# Fitting a minibinder to a hydrophobic patch with a polar rim

A hydrophobic patch poses a problem of fit. Many side chains are greasy enough to cover it, but each fills space differently, and any charged groups at its rim still need water or a polar partner. The site considered here combines leucines, phenylalanines and prolines with nearby lysine, arginine and glutamine. It belongs to an Activator of Hsp90 ATPase 1 family protein from Cyanobacteriota, and the sequence shown may be a single domain of that protein.

Target sequence: MLGNFQQSNLRIAVGVGETTIRESLVKTDKLRQWLMPQTLSSDLPDTLESGLTFTSSLGFVTIEHKVEIVNQNSLRLLLSQGIDGYHEWVWGDGWVQSRLEGISLLPLKLGQTFSLLKFRQFLLSHEQHKTLQE

Starting minibinder, 66 residues: DSRDAKINMYLNAIFSFLRGGTPDSEADAQLLHDQVVEDYGGDPEFVREFKRRHAKEYREVKAELA

The two are predicted to dock like this:
Amino acid sequence: MLGNFQQSNLRIAVGVGETTIRESLVKTDKLRQWLMPQTLSSDLPDTLESGLTFTSSLGFVTIEHKVEIVNQNSLRLLLSQGIDGYHEWVWGDGWVQSRLEGISLLPLKLGQTFSLLKFRQFLLSHEQHKTLQE
Amino acid sequence: DSRDAKINMYLNAIFSFLRGGTPDSEADAQLLHDQVVEDYGGDPEFVREFKRRHAKEYREVKAELA
């Protein structure tokens, strides 16, 4: 067994509606934008769908994701390579929550926090609700 | 993997926030720095080198943005 069991559940306020949150989490062109400097495997469909397998990489770390559930208000990813576990996103108007559980040598809360803060930064900088006219 | 590679990875992530330019960028970068220090608290050599490199790059980035 490589690594320790870890679990972390974080919710943040994001100031946008659930439709914008969903599109930013499930549209692969948006994922590529806010996950920088992480990179995703090439040749992805436009939208995440159940059964899809893809990788994300940062430096020497590569994590494989398999989309288990994607619906209007949740996204569940099974994780392998680097992590043996899952990452679940749930959201509603104005908020998003990330639950990350698994066994890993990596500090999973650090990665979760990084992802949530990058996501919030993306929404503040790139989405319509943050226009100067609002 | 090597200590150096891990430090480089964490610094890249932290400073991607500082260069992001939002009002919260500095606080977000600091929060991540503090989490790295906490997570690696059992490895004092890692923490010392991480803090040293972070401080050096922080000064360089702040000078660029000024």

Every structure and every verdict on binding below comes from prediction, and none has been measured.

In the starting model, the binder's first helix runs from the target's Leu58, Phe60 and Val61 to a target helix bearing Leu110, Phe114, Leu117 and Lys118. A binder loop passes the target's Gln121, and the second binder helix returns past the target's Arg120 toward Pro107. Each mutant is compared with the baseline, the best design so far, and its swaps are carried forward only if it comes out ahead.

## The second helix and its neighbours

The mutant Asp24Asn/Gln35Asn comes out behind in the prediction. Binder residue 24 only grazes the target's Arg120 in either form, though as asparagine it is uncharged and also brushes Leu124. Shortening the binder's Gln35 trades contact with the target's Leu110 for a hydrogen bond to Thr113. Farther away, the binder's Ala5, Lys6 and Met9 all lose the target's Phe60. The lost nonpolar contact may outweigh the new bond, but neither swap can be singled out.

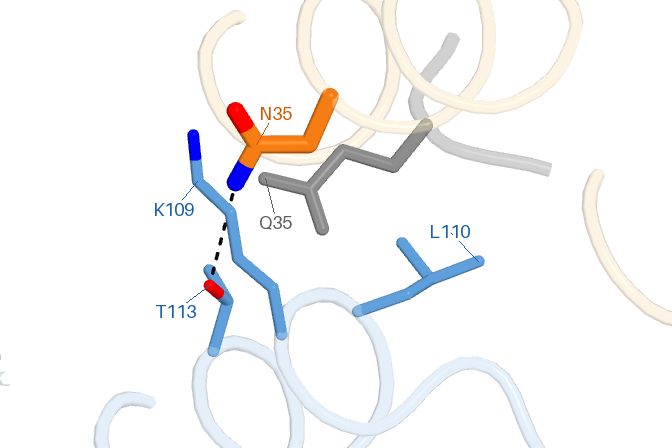
Gln35Asn near the target's Lys109, Leu110 and Thr113, with the old side chain in gray, the new one in orange and target residues in blue. The close-ups each come from a single predicted structure, whose polar contacts are dashed; the description keeps to bonds found in a majority of the models.

Lys6Met/Asp39Val is predicted to be tolerated, with no clear gain, so the baseline stays. The binder's Met6 rests against the target's Phe60 as lysine does, while its Val39 keeps the target's Pro107 and adds Leu110. Meanwhile, binder Met9 slips off Phe60. Replacing charges with hydrophobic groups is thus no guarantee of improvement, even beside a greasy surface.

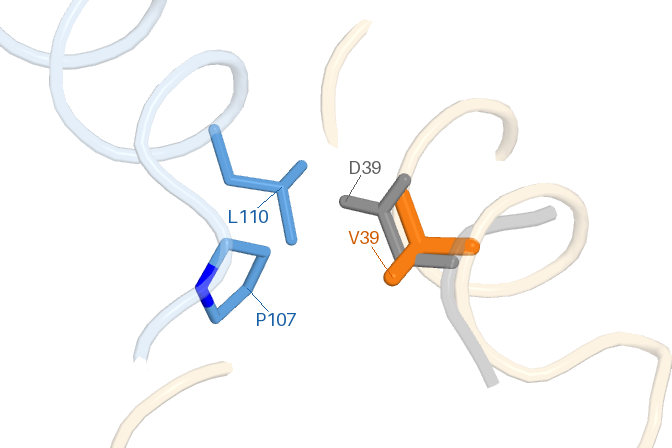
Asp39Val beside the target's Pro107 and Leu110.

For Gly20Val/Asp28Gln, the predicted effect is strongly negative. In the baseline, the binder's loop residue Gly20 lies at the edge of the target's Gln121, and its Asp28 contacts the target's Leu117 while forming a salt bridge with Arg120. The mutant cannot be placed reliably on the target. Glutamine lacks the charge for that bridge and valine restricts the backbone, so either could be responsible.

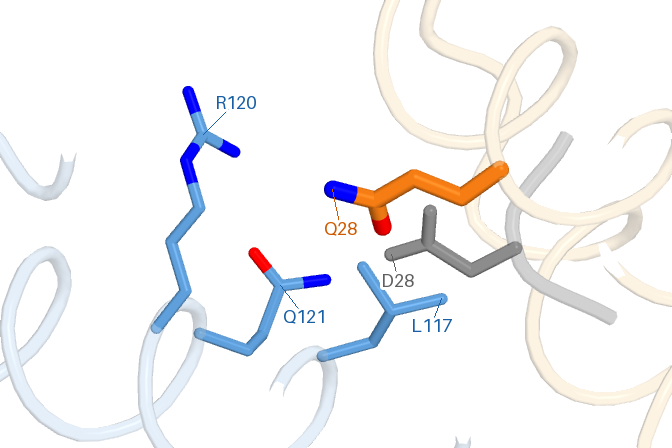
Asp28Gln with the target's Leu117, Arg120 and Gln121.

Asp28Val alone is predicted to be severely damaging. Again, no dependable bound arrangement emerges. Valine could in principle suit the target's Leu117, but it offers nothing to Arg120. Both replacements of the binder's Asp28 remove a carboxylate, which suggests that the salt bridge helps locate the second helix.

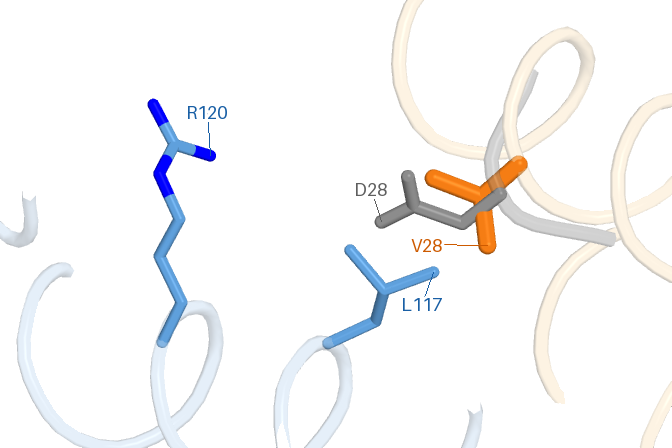
Asp28Val with the target's Leu117 and Arg120.

## The middle of the first helix and the end of the second

Met9Trp underperforms by a wide margin in silico. The binder's flexible Met9 nestles among the target's Leu58, Phe60 and Val61, whereas the tryptophan mutant yields no trustworthy complex. Its rigid double ring may be too bulky for this spot, although there are no reliable contacts to confirm that.

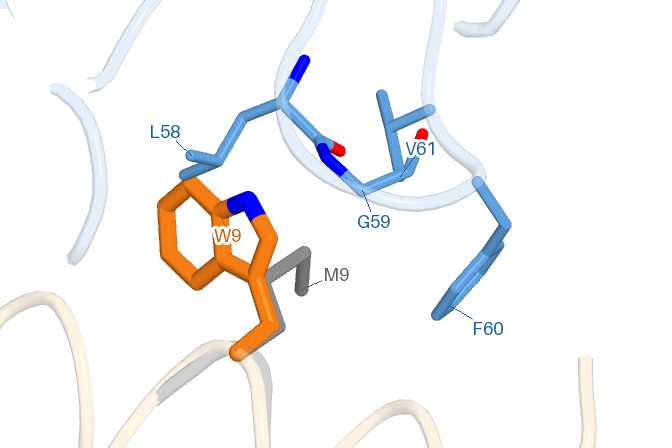
Met9Trp laid onto the earlier design's pose, beside the target's Leu58, Gly59, Phe60 and Val61.

Ala13Met comes out far ahead in the prediction and becomes the baseline. The binder's Ala13 reaches only the target's Phe114, but methionine extends to Leu58 and Leu110 as well, linking a target strand to the target helix. The likely explanation is that its long, pliable side chain fills hydrophobic space that a methyl group leaves empty.

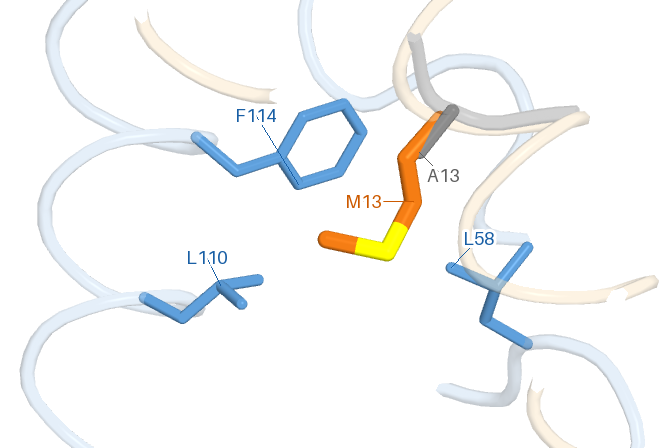
Ala13Met among the target's Leu58, Leu110 and Phe114.

Met13Tyr/Asp39Trp has a large negative predicted effect. The binder's Tyr13 keeps the target's Phe114 but gives up Leu58 and Leu110, while its Trp39 spreads from the target's Pro107 to Gln6 and Leu106. Other contacts appear at the target's Thr113 and Gln121, yet binder Met9 loses the target's Phe60 and Val61, and binder Asn12 loses the target's Pro37. One or both aromatic side chains may be pushing the first helix out of place.

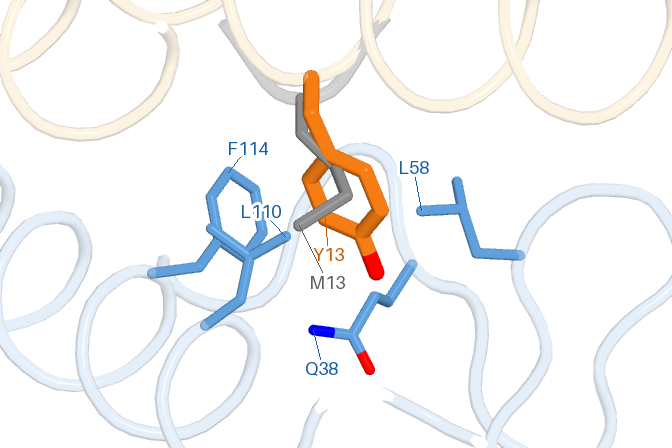
Met13Tyr amid the target's Gln38, Leu58, Leu110 and Phe114.

Met9Trp, now made with Met13 present, falls far behind in the prediction. This time the complex can be inspected: the binder's Trp9 retains the target's Leu58, Phe60 and Val61, and even forms a hydrogen bond to the Leu58 backbone. The losses lie elsewhere, as the binder's Asn12, Met13 and Asp39 part from the target's Pro37, Leu110 and Pro107, respectively. Making room for the ring seems to disturb the rest of the interface.

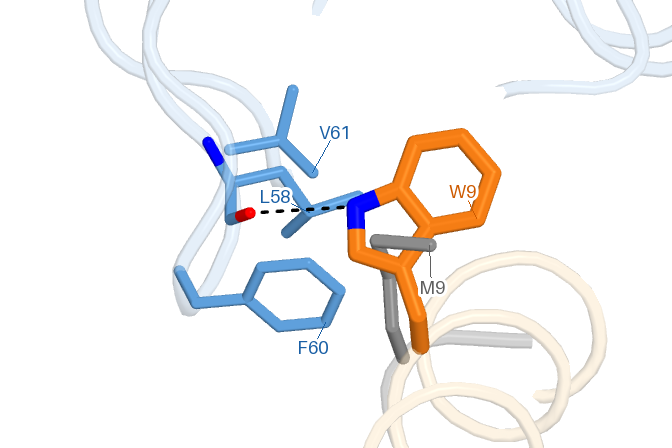
Met9Trp against the target's Leu58, Phe60 and Val61.

Asp39Ser is about neutral in silico and is not kept. Serine meets the target's Pro107 just as aspartate does, so the charge appears dispensable. The binder's Leu31 and Gln35 gain contact with the target's Thr113, while its Phe17 backbone and Ser25 lose hydrogen bonds to the target's Gln121. These shifts may cancel.

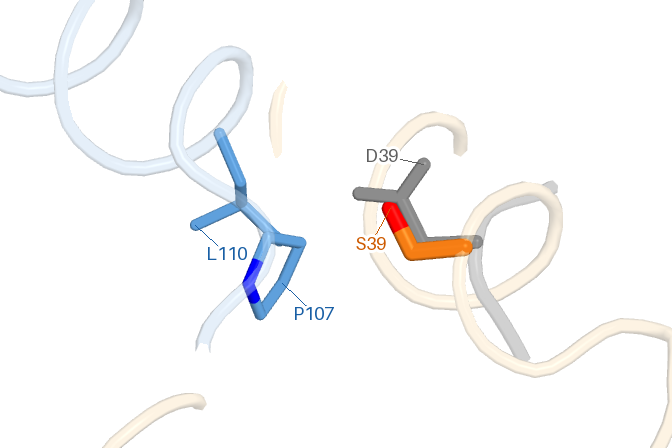
Asp39Ser near the target's Pro107 and Leu110.

Met9Leu/Asp39Ala is predicted to be advantageous, and both swaps join Met13 in the baseline. The binder's Leu9 holds the target's Leu58 and Phe60 but not Val61, and its Ala39 still meets the target's Pro107. The shifts seen with serine recur. In addition, binder Gln35 reaches the target's Lys109, and binder Asn12 leaves the target's Pro37. Leucine may fit more compactly, and alanine favors a helix more than aspartate does, but the credit belongs to the pair.

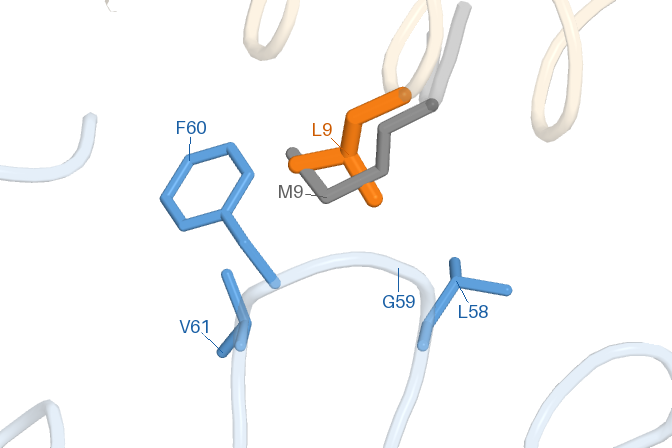
Met9Leu beside the target's Leu58, Gly59, Phe60 and Val61.

Leu9Gln underperforms this new baseline in silico. Glutamine only skims the target's Leu58 and Phe60, and its polar amide is probably a poor match for them. Although binder Leu32 gains the target's Leu117, the first helix loosens: its Ala5 leaves the target's Phe60, its Met13 leaves Leu58, and its Ser16 loses a hydrogen bond to the target's Lys118.

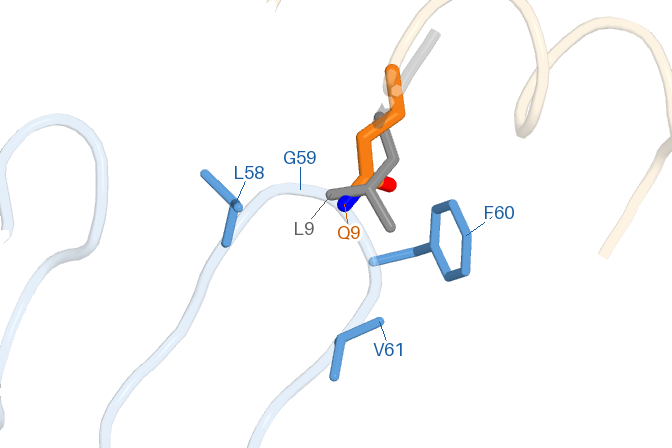
Leu9Gln facing the target's Leu58, Gly59, Phe60 and Val61.

With Leu9Phe, the predicted effect is also negative. The ring lies against the target's Leu58, Gly59 and Phe60, yet the rest of the binder shows the same gain and losses as with glutamine. Taken with the tryptophan results, this suggests that binder position 9 needs a medium-sized, nonaromatic hydrophobe that lets its neighbours stay seated.

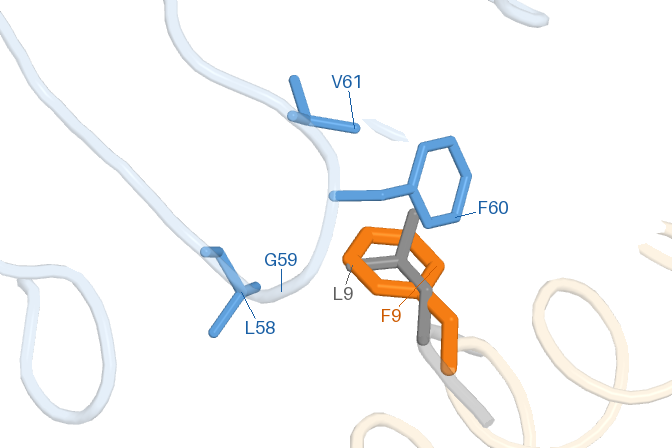
Leu9Phe alongside the target's Leu58, Gly59, Phe60 and Val61.

## Along the target helix and around the binder loop

Phe17Asn/Ser25Thr comes out roughly level in the prediction, leaving the baseline unchanged. The binder's Phe17 leans on the target's Phe114, Leu117 and Lys118, which asparagine hardly reaches, and its Thr25 just brushes the target's Gln121. Binder Leu32 picks up Leu117, while binder Ser16 and Thr22 lose the target's Lys118 and Gln121, respectively. The contacts do not explain why so much loss costs so little, though the result hints that the ring is not essential.

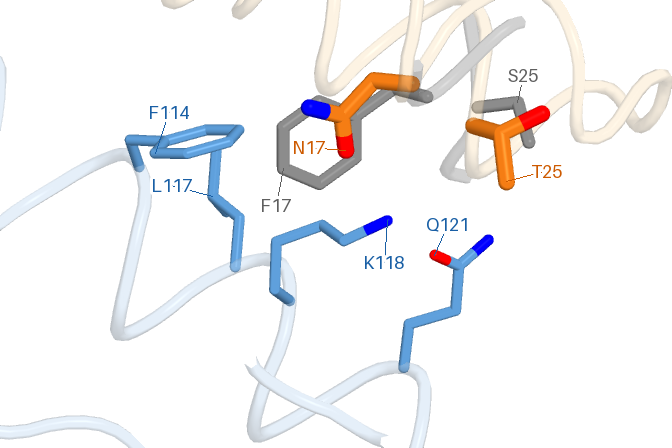
Phe17Asn/Ser25Thr with the target's Phe114, Leu117, Lys118 and Gln121.

Val36Leu/Ala39Glu is predicted to be damaging. Both binder positions keep their partners, the target's Leu110 and Pro107, respectively, and binder Leu31 moves from the target's Thr113 to Leu117. Extra bulk might nudge the second helix, or glutamate might sit less comfortably than alanine beside a nonpolar surface. The contacts leave the cause open.

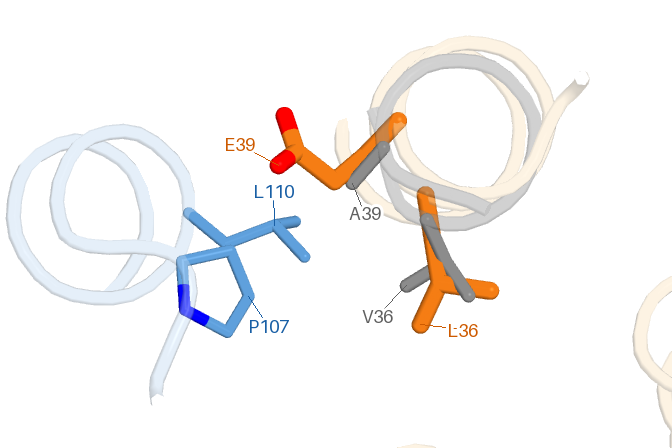
Val36Leu/Ala39Glu next to the target's Pro107 and Leu110.

Gly21Tyr lands far behind the baseline in the prediction. The binder's Gly21 has no persistent contact with the target, yet the mutant has no reliably modelled position on it. Glycine can adopt backbone angles that strain other residues, so the loop may need it to turn, or there may be no room for a ring. A residue can matter without touching the target.

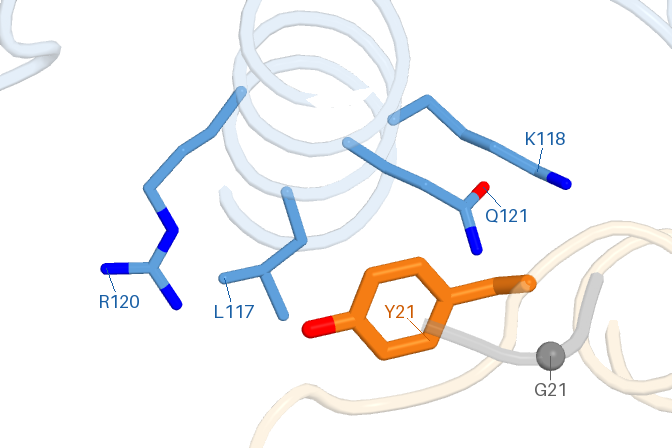
Gly21Tyr laid onto the earlier design's pose, near the target's Leu117, Lys118, Arg120 and Gln121.

Phe17Leu outperforms the baseline in silico and is carried forward. Leucine keeps the target's Phe114, Leu117 and Lys118, and its backbone forms a hydrogen bond to Gln121. The binder's Lys6, Ser16 and Thr22 also gain the target's Leu106, Phe114 and Leu124, respectively. A smaller hydrophobe plausibly lets the binder settle closer. Asparagine sheds bulk too, but gives up nonpolar contact, which could be why its mutant only breaks even.

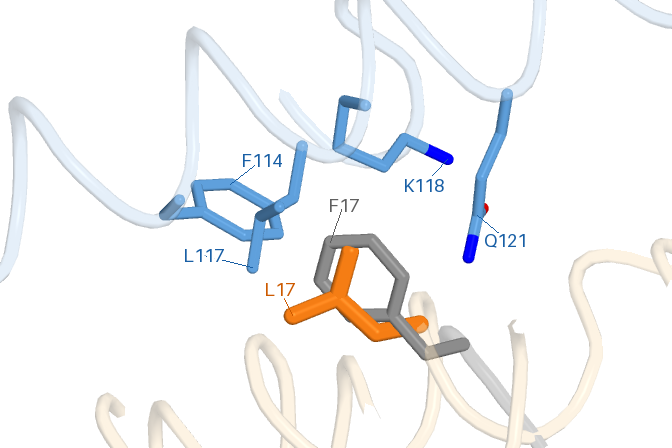
Phe17Leu against the target's Phe114, Leu117, Lys118 and Gln121.

Ser25Ala makes no clear predicted difference and is not adopted. Either side chain sits on the fringe of the target's Gln121, and the other contacts are unchanged. In this baseline, the serine hydroxyl appears to contribute little.

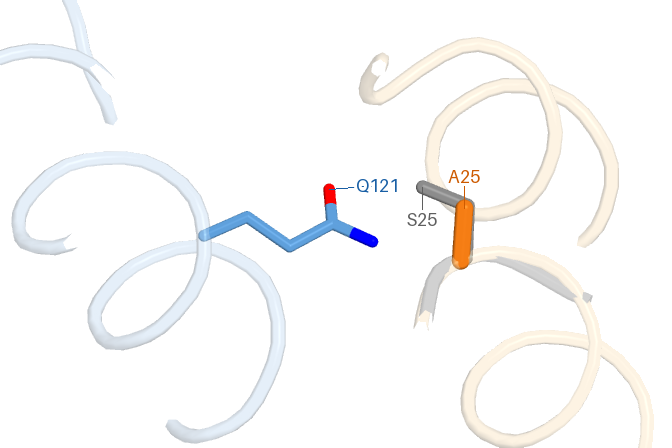
Ser25Ala beside the target's Gln121.

The predicted effect of Gly20Pro is negative. Proline loses glycine's faint contact with the target's Gln121. Beyond the loop, binder Lys6 leaves the target's Leu106, and binder Ser16 loses both the target's Phe114 and its hydrogen bond to Lys118. Proline constrains the backbone and lacks an amide hydrogen, so it may reshape the turn and shift the first helix.

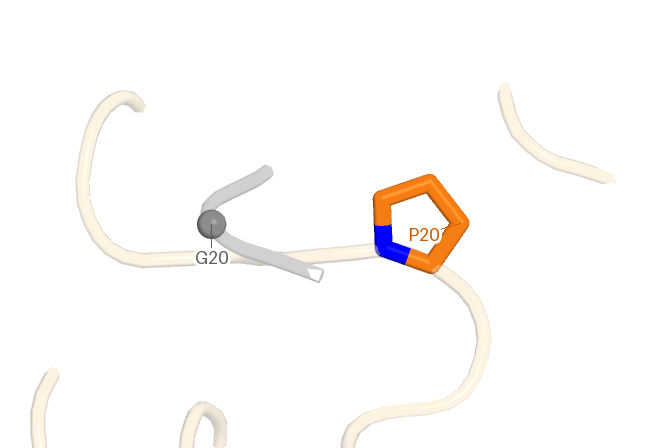
Gly20Pro, with the old binder laid onto the new pose and no target residue close enough to be drawn.

Gly20Ala/Ser25Ala is predicted to be tolerated but does not displace the baseline. The binder's Ala20 makes fuller contact with the target's Gln121, while its Ala25 remains peripheral. Binder Asp1 gains the target's Phe60 as binder Lys6 loses the target's Leu106. Position 20 therefore seems able to take a small side chain that leaves the backbone reasonably free.

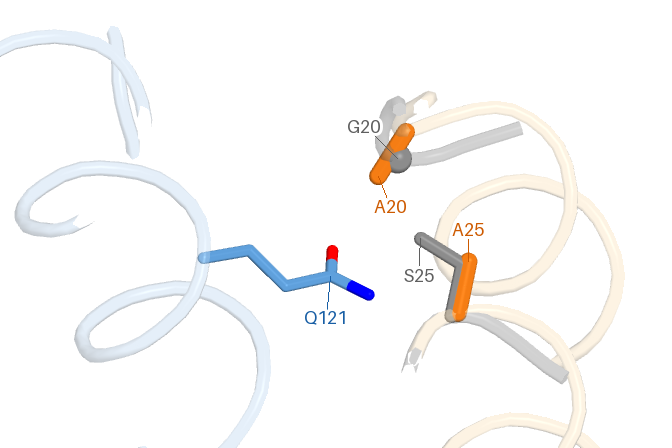
Gly20Ala/Ser25Ala near the target's Gln121.

## The interface as a whole

The best design overall carries Met9Leu/Ala13Met/Phe17Leu/Asp39Ala. It comes out far ahead of the start in the prediction, and its interface is modelled with confidence.

Final sequence: DSRDAKINLYLNMIFSLLRGGTPDSEADAQLLHDQVVEAYGGDPEFVREFKRRHAKEYREVKAELA

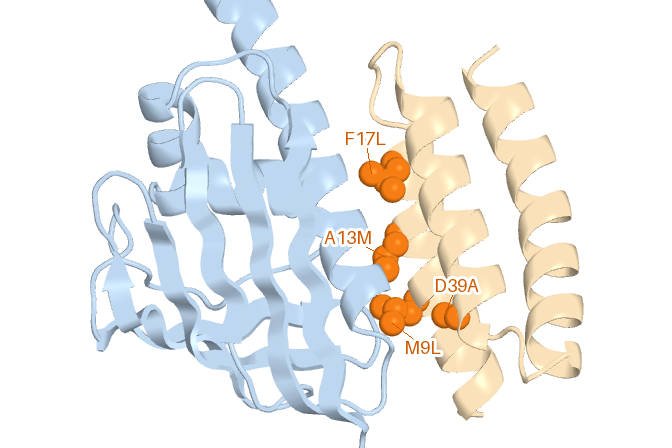
The whole final complex, with the target in pale blue, the binder in pale orange and the side chains that differ from the start as orange spheres.

Against this target, the predictions favor a row of medium-sized, nonaromatic hydrophobes on the binder's first helix. Leu9 covers the target's Leu58 and Phe60, Met13 spans the target's Leu58 and Phe114, and Leu17 meets the target's Phe114, Leu117 and Lys118. Methionine at 13 gives the largest gain traceable to one swap.

At the rim, the predictions favor keeping the binder's Asp28 opposite the target's Arg120. The final model also has hydrogen bonds from binder Ser16 and Gln35 to the target's Lys118 and Thr113, while binder Leu32 and Val36 cover the target's Leu110. A small, uncharged side chain suffices at binder position 39, and position 25 accepts several small residues. The loop fares best with glycine at 21 and glycine or alanine at 20.

The predictions argue against aromatic rings or glutamine at binder position 9, loss of the charge at 28, proline at 20 and tyrosine at 21. Tyr13 with Trp39, Leu36 with Glu39, and Asn24 with Asn35 are disfavored as pairs. Overall, the models favor side chains that fill their own space while leaving both binder helices seated.